The target is a GNAT family protein from Rhizobiaceae, and the sequence used here may be one domain of it. GNAT proteins are best known as enzymes that move an acetyl group from acetyl-CoA onto another molecule.

Target sequence: MNFLLGEDAIVSAYVSGLTGDQYSDVIRTLGVLAPEGRLIGGFVLTNYSGHGVELSLAGRGCVARDSWDMLGDIVFRELGCKRLSVTTRRSNKRVRKMAPKFKMKFEGVARLFYGDEDGLVFSLLRNEAILNGYWKEG

The binder is a minibinder of 70 residues that mixes strands, loops and helices. It is rich in lysine and glutamate, so much of its surface is charged.

Starting design: MEEKPKKYVAVSIEKKGKRGITVIPLEYDPEAQKHGELVIEKPNKRIIAKTFEGKTEKEVERKFEEFLKK

Predicted complex (target, then binder):
Amino acid sequence: MNFLLGEDAIVSAYVSGLTGDQYSDVIRTLGVLAPEGRLIGGFVLTNYSGHGVELSLAGRGCVARDSWDMLGDIVFRELGCKRLSVTTRRSNKRVRKMAPKFKMKFEGVARLFYGDEDGLVFSLLRNEAILNGYWKEG
Amino acid sequence: MEEKPKKYVAVSIEKKGKRGITVIPLEYDPEAQKHGELVIEKPNKRIIAKTFEGKTEKEVERKFEEFLKK
């Protein structure tokens, strides 16, 4: 599996095109490439505070363990975050099913977060990622 | 229904001797994603991106392939 680093505009456009959302204050992105070079997944990191960052994602390449290993390096090592959060539409069954698989904790409902729909908030802490084996500190 | 997206960004990513083409709809924010051509060339990758108009992703992919032939 190959990754696309340092191409925030391309990866943001990919995820935006699939989710219908717009992203501002993008600090980093991670693109996932199929063996033939097609972009098949994207992670977009926004609202960086030094200790936390918000994640938006789309594409089938985002379910791969290698993708989350790389994401963990970016979020927990390079950016130094203690917290990674995801807000998704109540109607987005794919993300809702994926969050428990990566041991993300449901934190609650962000009422009308999208204007026309509630958001569901999930999070993963650095110490949880270490304990569940999704990220190795060293 | 399939006529919603009118603009696309077509992206060619060449890495490790392989070239993949991706077509991305600009349906949700076409005004923020300006028309243009982008070429990124680095020792380990080459990326070409260009905005097209079309009815389908397949049509845009064909236009982009013709553009890439130089």
């Amino acid at each position: 599996m190959n990754f696309l680093l340092g191409e925030d505009a391309i990866v943001s456009a990919y995820v935006s095109g699939l989710t219908g959302d717009q992203y501002s204050d993008v600090i980093r992105t991670l693109g996932v490439l199929a063996p033939e070079g097609r972009l098949i997944g994207g992670f977009v990191l926004t609202n960086y505070s030094g200790h936390g960052v918000e994640l938006s994602l789309a594409g089938r390449g985002c379910v791969a363990r290698d993708s989350w290993d790389m994401l963990g390096d970016i979020v927990f090592r390079e950016l130094g975050c203690k917290r990674l959060s995801v807000t998704t539409r109540r109607s987005n069954k794919r993300v809702r099913k994926m969050a428990p698989k990566f041991k993300m904790k449901f934190e609650g409902v962000a009422r009308l977060f999208y204007g026309d729909e509630d958001g569901l908030v999930f999070s993963l802490l650095r110490n949880e990622a270490i304990l569940n084996g999704y990220w190795k500190e060293g | 229904m399939e006529e919603k997206p009118k603009k696309y960004v077509a992206v060619s990513i060449e890495k490790k001797g392989k070239r993949g083409i991706t077509v991305i709809p600009l349906e949700y924010d076409p005004e923020a994603q300006k028309h243009g051509e982008l070429v990124i060339e680095k020792p380990n990758k080459r990326i070409i991106a260009k905005t097209f108009e079309g009815k389908t992703e397949k049509e845009v992919e064909r236009k982009f392939e013709e553009f890439l032939k130089k």

How does it sit on the target? No reliable placement is predicted, so there are no starting contacts to reason from. The designs below each change one or two binder residues in the current lead, and a change is kept only if the result is predicted to bind better. Every structure and every binding effect described here is inferred by computation, not observed in an experiment.

## G20L

Good or bad for binding: G20L? Bad, by prediction, so the starting design remains the current lead.

Gly20 is in the binder's second strand. The mutation swaps the smallest residue, which has no side chain beyond a hydrogen, for a bulky greasy one. Neither version has a trustworthy predicted placement, so contacts can't explain the drop. Size is the obvious suspect, but that is only a guess at this point.

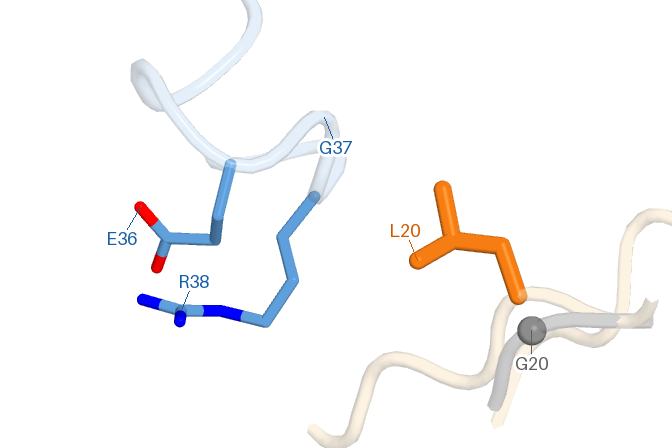
The G20L mutation, with the old side chain in gray, the new one in orange and target residues Glu36, Gly37 and Arg38 in blue; the old binder is laid onto the new pose. Here and below, any dashes link polar atoms that lie close in one sampled model; only those that persist from model to model count as bonds in the text.

## V11T and R19Y

Is the variant with V11T and R19Y going to bind the target worse? Yes, worse, according to the model, and the starting design stays in the lead.

Val11 is in the binder's first strand and Arg19 in its second. V11T trades a greasy side chain for a similar-sized one with a hydroxyl, while R19Y trades a positive charge for an aromatic ring. The placement is unreliable before and after, so the contacts give no reason. Because the two mutations arrive together, neither can be blamed alone.

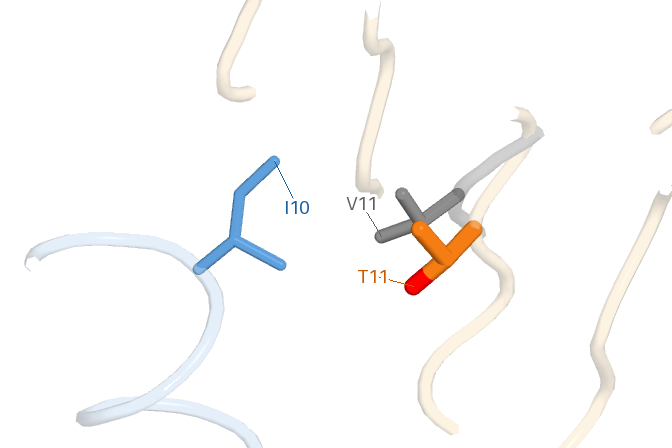
The V11T mutation, drawn with target residue Ile10.

## K15M and K42R

Are K15M and K42R likely to make the binder stickier toward the target? Yes, likely stickier, and this design becomes the current lead.

Position 15 is in the binder's first strand and position 42 in its third. Neither lysine had a dependable predicted contact. Now the binder's Met15 rests against the target's Leu33, and its Arg42 forms a salt bridge with the target's Glu7. Both fit simple chemistry: a greasy side chain meets a greasy one, and a positive charge meets a negative one. The gain belongs to the pair, since nothing here separates them.

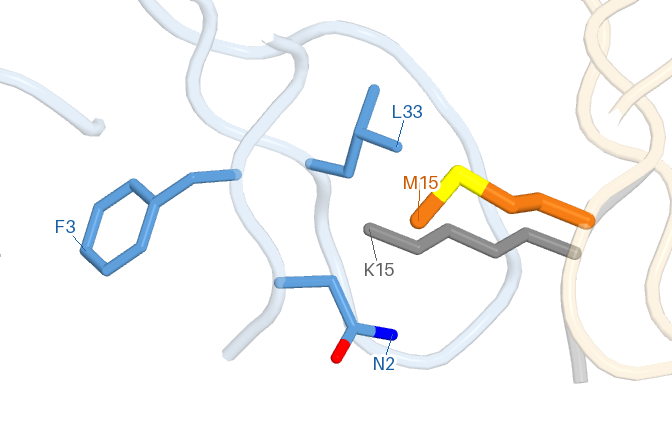
The K15M mutation, drawn with target residues Asn2, Phe3 and Leu33.

## E61T

Good or bad for binding: E61T? Neither, as far as the prediction can tell, and the current lead is unchanged.

Glu61 lies on the binder's second helix, where it forms a salt bridge with the target's Arg38. Threonine has no charge to offer, and the position loses its steady contact with the target. Losing a salt bridge might be expected to hurt, yet the predicted binding holds about level. This one seems to contribute little overall.

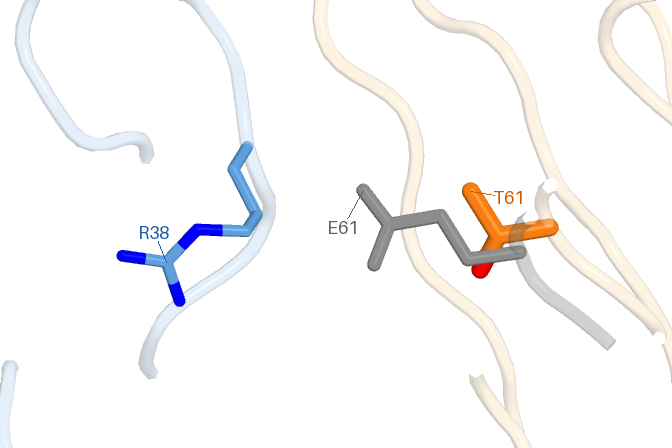
The E61T mutation, drawn with target residue Arg38.

## Y28F and H35F

Is the variant with Y28F and H35F going to bind the target worse? No, better, by prediction, and it takes over as the current lead.

Residue 28 is in a binder loop and residue 35 on the binder's first helix. Neither the tyrosine nor the histidine touched the target steadily. In the new model, the binder's Phe28 lies against the target's Gly20 and Gln22, while its Phe35 nestles against the target's Ala9, Ile10 and Ala13. Phenylalanine is less polar than either residue it replaces, which probably suits that small, greasy patch. How much each mutation adds is unresolved.

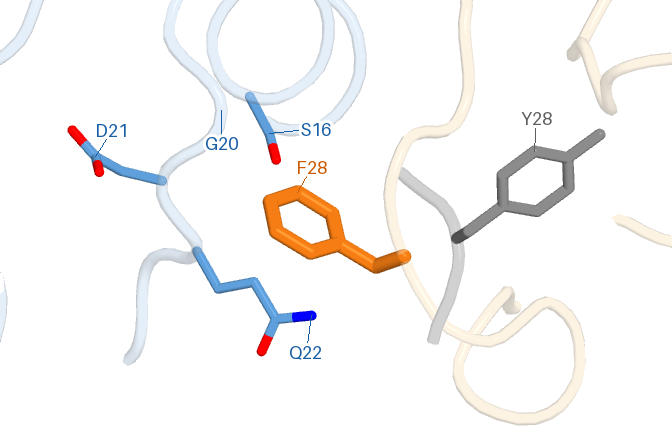
The Y28F mutation, drawn with target residues Ser16, Gly20, Asp21 and Gln22.

## R42K

Is R42K likely to make the binder stickier toward the target? No, likely unchanged, so the current lead keeps its arginine.

The binder's Arg42 has a salt bridge with the target's Glu7. Lysine carries the same positive charge, but in this model it only grazes Glu7. The predicted binding hardly moves, which suggests that this one contact is not decisive.

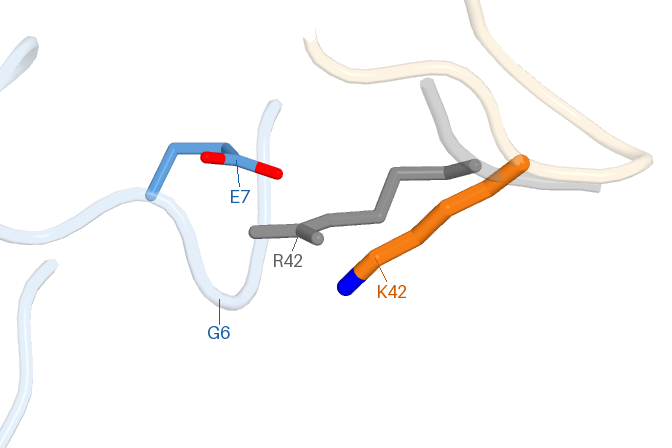
The R42K mutation, drawn with target residues Gly6 and Glu7.

## G20S and K45R

Good or bad for binding: G20S with K45R? Bad, and by a large predicted margin, so the current lead stands.

At position 20, the new serine looks busier than the glycine did. Its side chain hydrogen-bonds to the backbone of the target's Glu36, and it packs against the target's Gly37 and Arg38. At position 45, in the binder's fourth strand, arginine repeats all of lysine's contacts with the target's Leu4, Leu5 and Glu7. Elsewhere, the binder's Ile13 loses its hold on the target's Leu33. That loss may contribute, but the contacts don't account for so large a drop, nor do they show which mutation causes it. Extra contacts are no guarantee of better predicted binding.

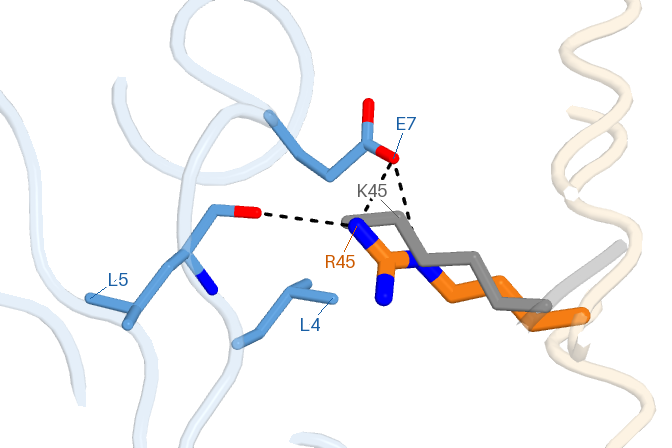
The K45R mutation, drawn with target residues Leu4, Leu5 and Glu7.

## M15V

Is the M15V variant going to bind the target worse? Yes, worse, the model suggests, and methionine stays in the lead.

The binder's Met15 rests against the target's Leu33. Valine is also greasy but shorter, and it makes only slight contact there. The likely reason is lost reach: being greasy is not enough if the side chain stops short. A new backbone-to-backbone hydrogen bond between the binder's Gly20 and the target's Glu36 does not make up the difference.

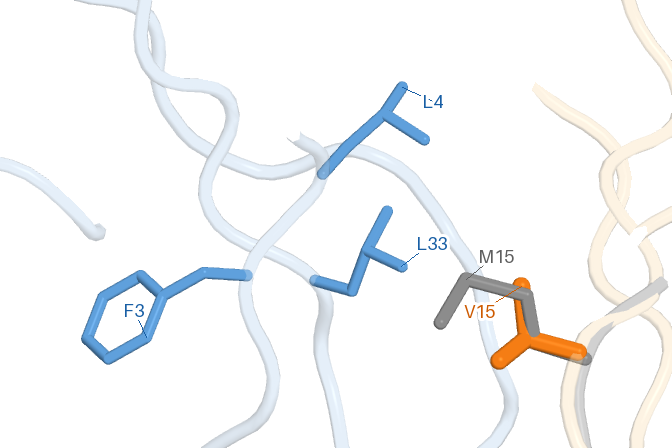
The M15V mutation, drawn with target residues Phe3, Leu4 and Leu33.

## D29F

Is D29F likely to make the binder stickier toward the target? Yes, likely stickier, and this design becomes the current lead.

Asp29 sits in a binder loop, next to Phe28, with no steady contact. As phenylalanine, it packs against the target's Ala9, Ile10 and Ala13. That is the very patch the binder's Phe35 had been covering, and Phe35 now lets go of all three. So the patch changes partners rather than gaining a second one. A greasy ring probably suits these residues far better than a negative charge does.

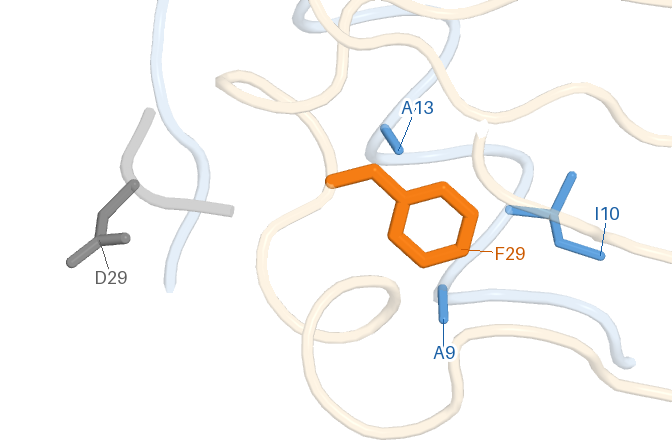
The D29F mutation, drawn with target residues Ala9, Ile10 and Ala13; the old binder is laid onto the new pose.

## I13P and F29Q

Good or bad for binding: I13P with F29Q? Bad, with a large predicted loss, and the current lead is kept.

In the lead, the binder's Ile13, in its first strand, packs against the target's Leu4 and Leu33, while its Phe29 covers the target's Ala9, Ile10 and Ala13. With both replaced, the model no longer gives a dependable placement. Proline tends to disrupt strands, and glutamine is polar where the target is greasy, so either could plausibly do harm. The pair can't say which matters more.

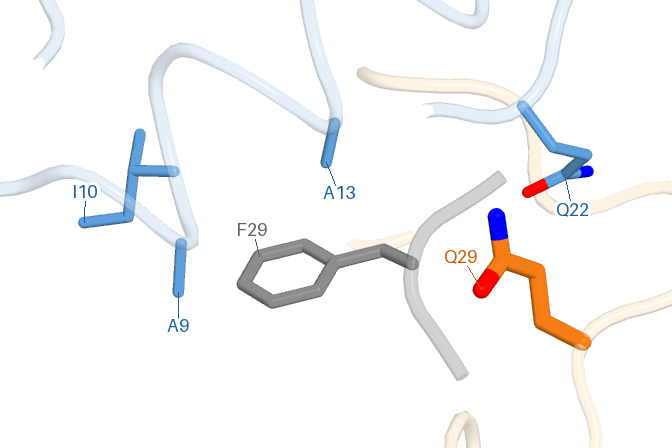
The F29Q mutation, drawn with target residues Ala9, Ile10, Ala13 and Gln22; the variant is laid onto the earlier design's pose.

## K58E

Is the K58E variant going to bind the target worse? No, about equally, by prediction, and the current lead carries on.

Lys58 is on the binder's second helix and has no steady contact with the target. Neither does the glutamate that replaces it. Even a full reversal of charge seems to matter little at a position this detached from the interface.

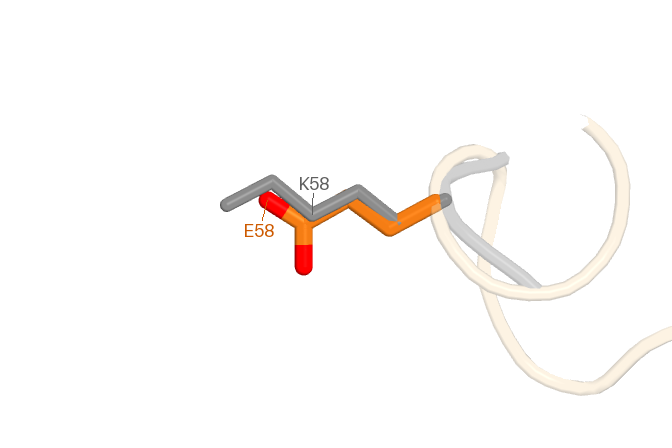
The K58E mutation, with no target residue close enough to be drawn.

## I13Q and K45Y

Are I13Q and K45Y likely to make the binder stickier toward the target? No, likely far less sticky, so the current lead holds.

The binder's Ile13 packs on the target's Leu4 and Leu33. Its Lys45 pairs with the target's Glu7 through a salt bridge, and its side chain hydrogen-bonds to the backbone of the target's Leu5. After the change, no reliable placement remains. The mutations put a polar side chain where a greasy one was and remove a positive charge beside an acidic residue. Both are plausible causes, but they aren't separated here.

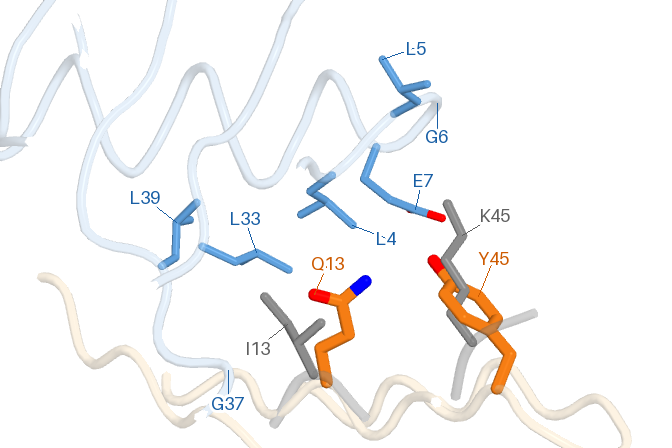
The I13Q and K45Y mutations, drawn with target residues Leu4, Leu5, Gly6, Glu7, Leu33, Gly37 and Leu39; the variant is laid onto the earlier design's pose.

## G20A and I40V

Good or bad for binding: G20A with I40V? Bad, the prediction says, and the current lead is untouched.

Alanine at position 20 packs against the target's Gly37 and Arg38, which glycine only brushed. Position 40, in the binder's third strand, makes the same faint contact with the target's Glu7 either way. Meanwhile, the binder's Thr22 loses its hydrogen bond to the backbone of the target's Leu39. Even a small side chain at position 20 may crowd this stretch, though I40V came along too and the cause stays open.

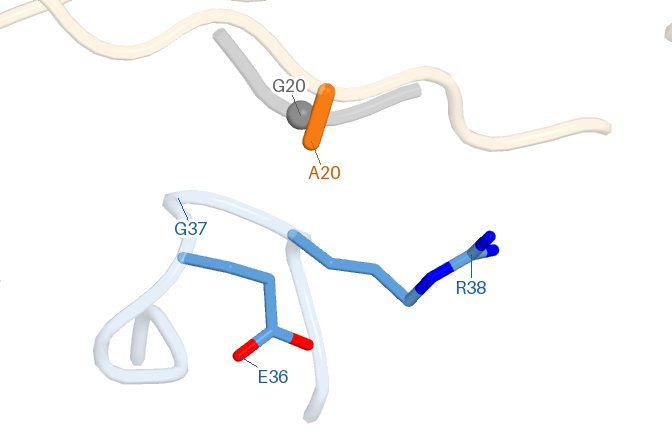
The G20A mutation, drawn with target residues Glu36, Gly37 and Arg38.

## F28Q

Is the F28Q variant going to bind the target worse? Yes, far worse by prediction, and phenylalanine stays in the lead.

The binder's Phe28 packs against the target's Ser16, Gly17 and Gly20. Glutamine keeps only Gly20. The disturbance spreads: the binder's Phe29 loses the target's Ala9 and Ile10, which Phe35 picks up again, and Ile13 loses Leu4. This mutation was made alone, so the loss traces to position 28. The likely reason is that polar glutamine can't replace the broad greasy surface of an aromatic ring.

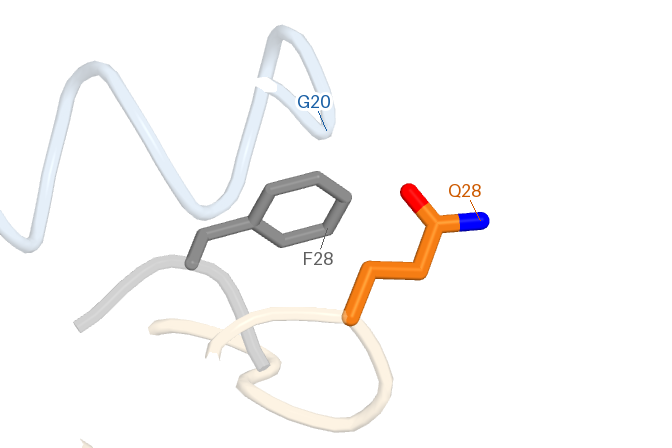
The F28Q mutation, drawn with target residue Gly20; the old binder is laid onto the new pose.

## L38K

Is L38K likely to make the binder stickier toward the target? Yes, likely stickier, and this design becomes the current lead.

Leu38, in the binder's third strand, has no steady contact with the target, and neither does its lysine replacement. The visible changes are elsewhere: the binder's Arg42 regains its salt bridge with the target's Glu7, and its Lys45 packs on Leu4. Those fit a better prediction, but the contacts don't show how position 38 brings them about.

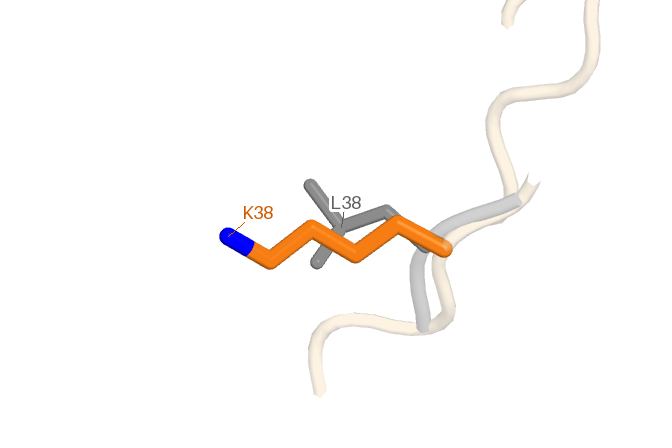
The L38K mutation, with no target residue close enough to be drawn.

## K45F

Good or bad for binding: K45F? Bad, by a wide predicted margin, so the current lead keeps its lysine.

The binder's Lys45 packs on the target's Leu4 and Glu7, hydrogen-bonds to the backbone of Leu5 and forms a salt bridge with Glu7. Phenylalanine keeps only the packing on Leu4. Some new contacts appear around the binder's Met15 and Gly20, but others vanish at Ile13, Lys16 and Phe28. With this mutation made alone, the cost belongs to position 45, probably because an uncharged ring can't pair with the acidic Glu7.

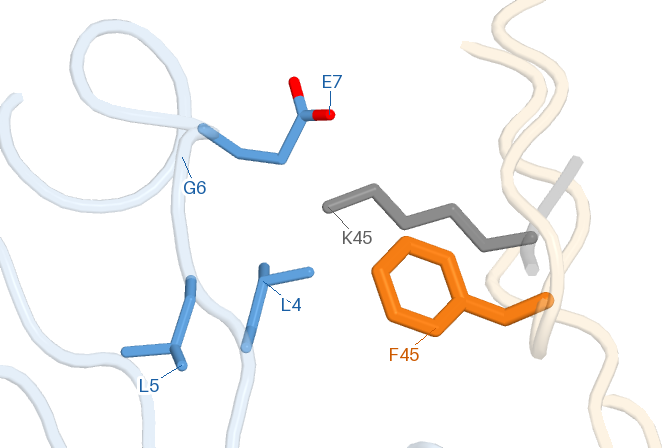
The K45F mutation, drawn with target residues Leu4, Leu5, Gly6 and Glu7.

## The design that leads at the end

The best design overall is the one that took the lead with L38K. It carries K15M, K42R, Y28F, H35F, D29F and L38K, and it is predicted to bind far better than the start, with a confidently modelled interface.

Final design: MEEKPKKYVAVSIEMKGKRGITVIPLEFFPEAQKFGEKVIERPNKRIIAKTFEGKTEKEVERKFEEFLKK

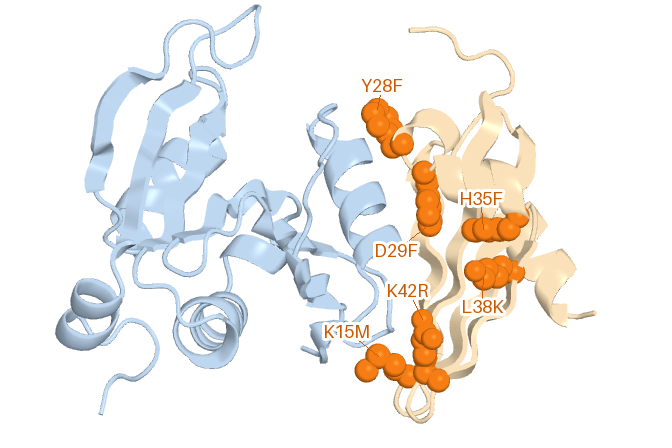
The whole final complex, with the target in pale blue, the binder in pale orange and the side chains that differ from the start as orange spheres.

## What this target wants from a binder

The predictions favor greasy side chains over the target's greasy patches. Binder position 28 wants an aromatic ring: phenylalanine there beats glutamine by a wide margin. Phenylalanine at 29 is favored over aspartate, covering the target's Ala9, Ile10 and Ala13. At 15, methionine is favored over the shorter valine, apparently because it reaches Leu33. Isoleucine at 13 packs on Leu4 and Leu33, and both designs that replaced it fared far worse, though each carried a second mutation.

Near the target's Glu7, a positive charge is favored. Lysine at 45 is the clearest case, since phenylalanine alone costs a great deal there. Arginine at 45 keeps the contacts, but was only tried alongside G20S, in a design that did badly. At 42, arginine and lysine are predicted to serve about equally well.

What should a designer avoid? Side chains at position 20, most of all: leucine alone was unfavorable, and serine and alanine both appeared in losing pairs, even while adding contacts. Polar or uncharged replacements at the key positions above are also poor bets. The salt bridge from Glu61 to the target's Arg38 looks dispensable, and position 58 looks free to vary. Position 38 is a reminder to stay humble: it helps in the prediction without touching the target.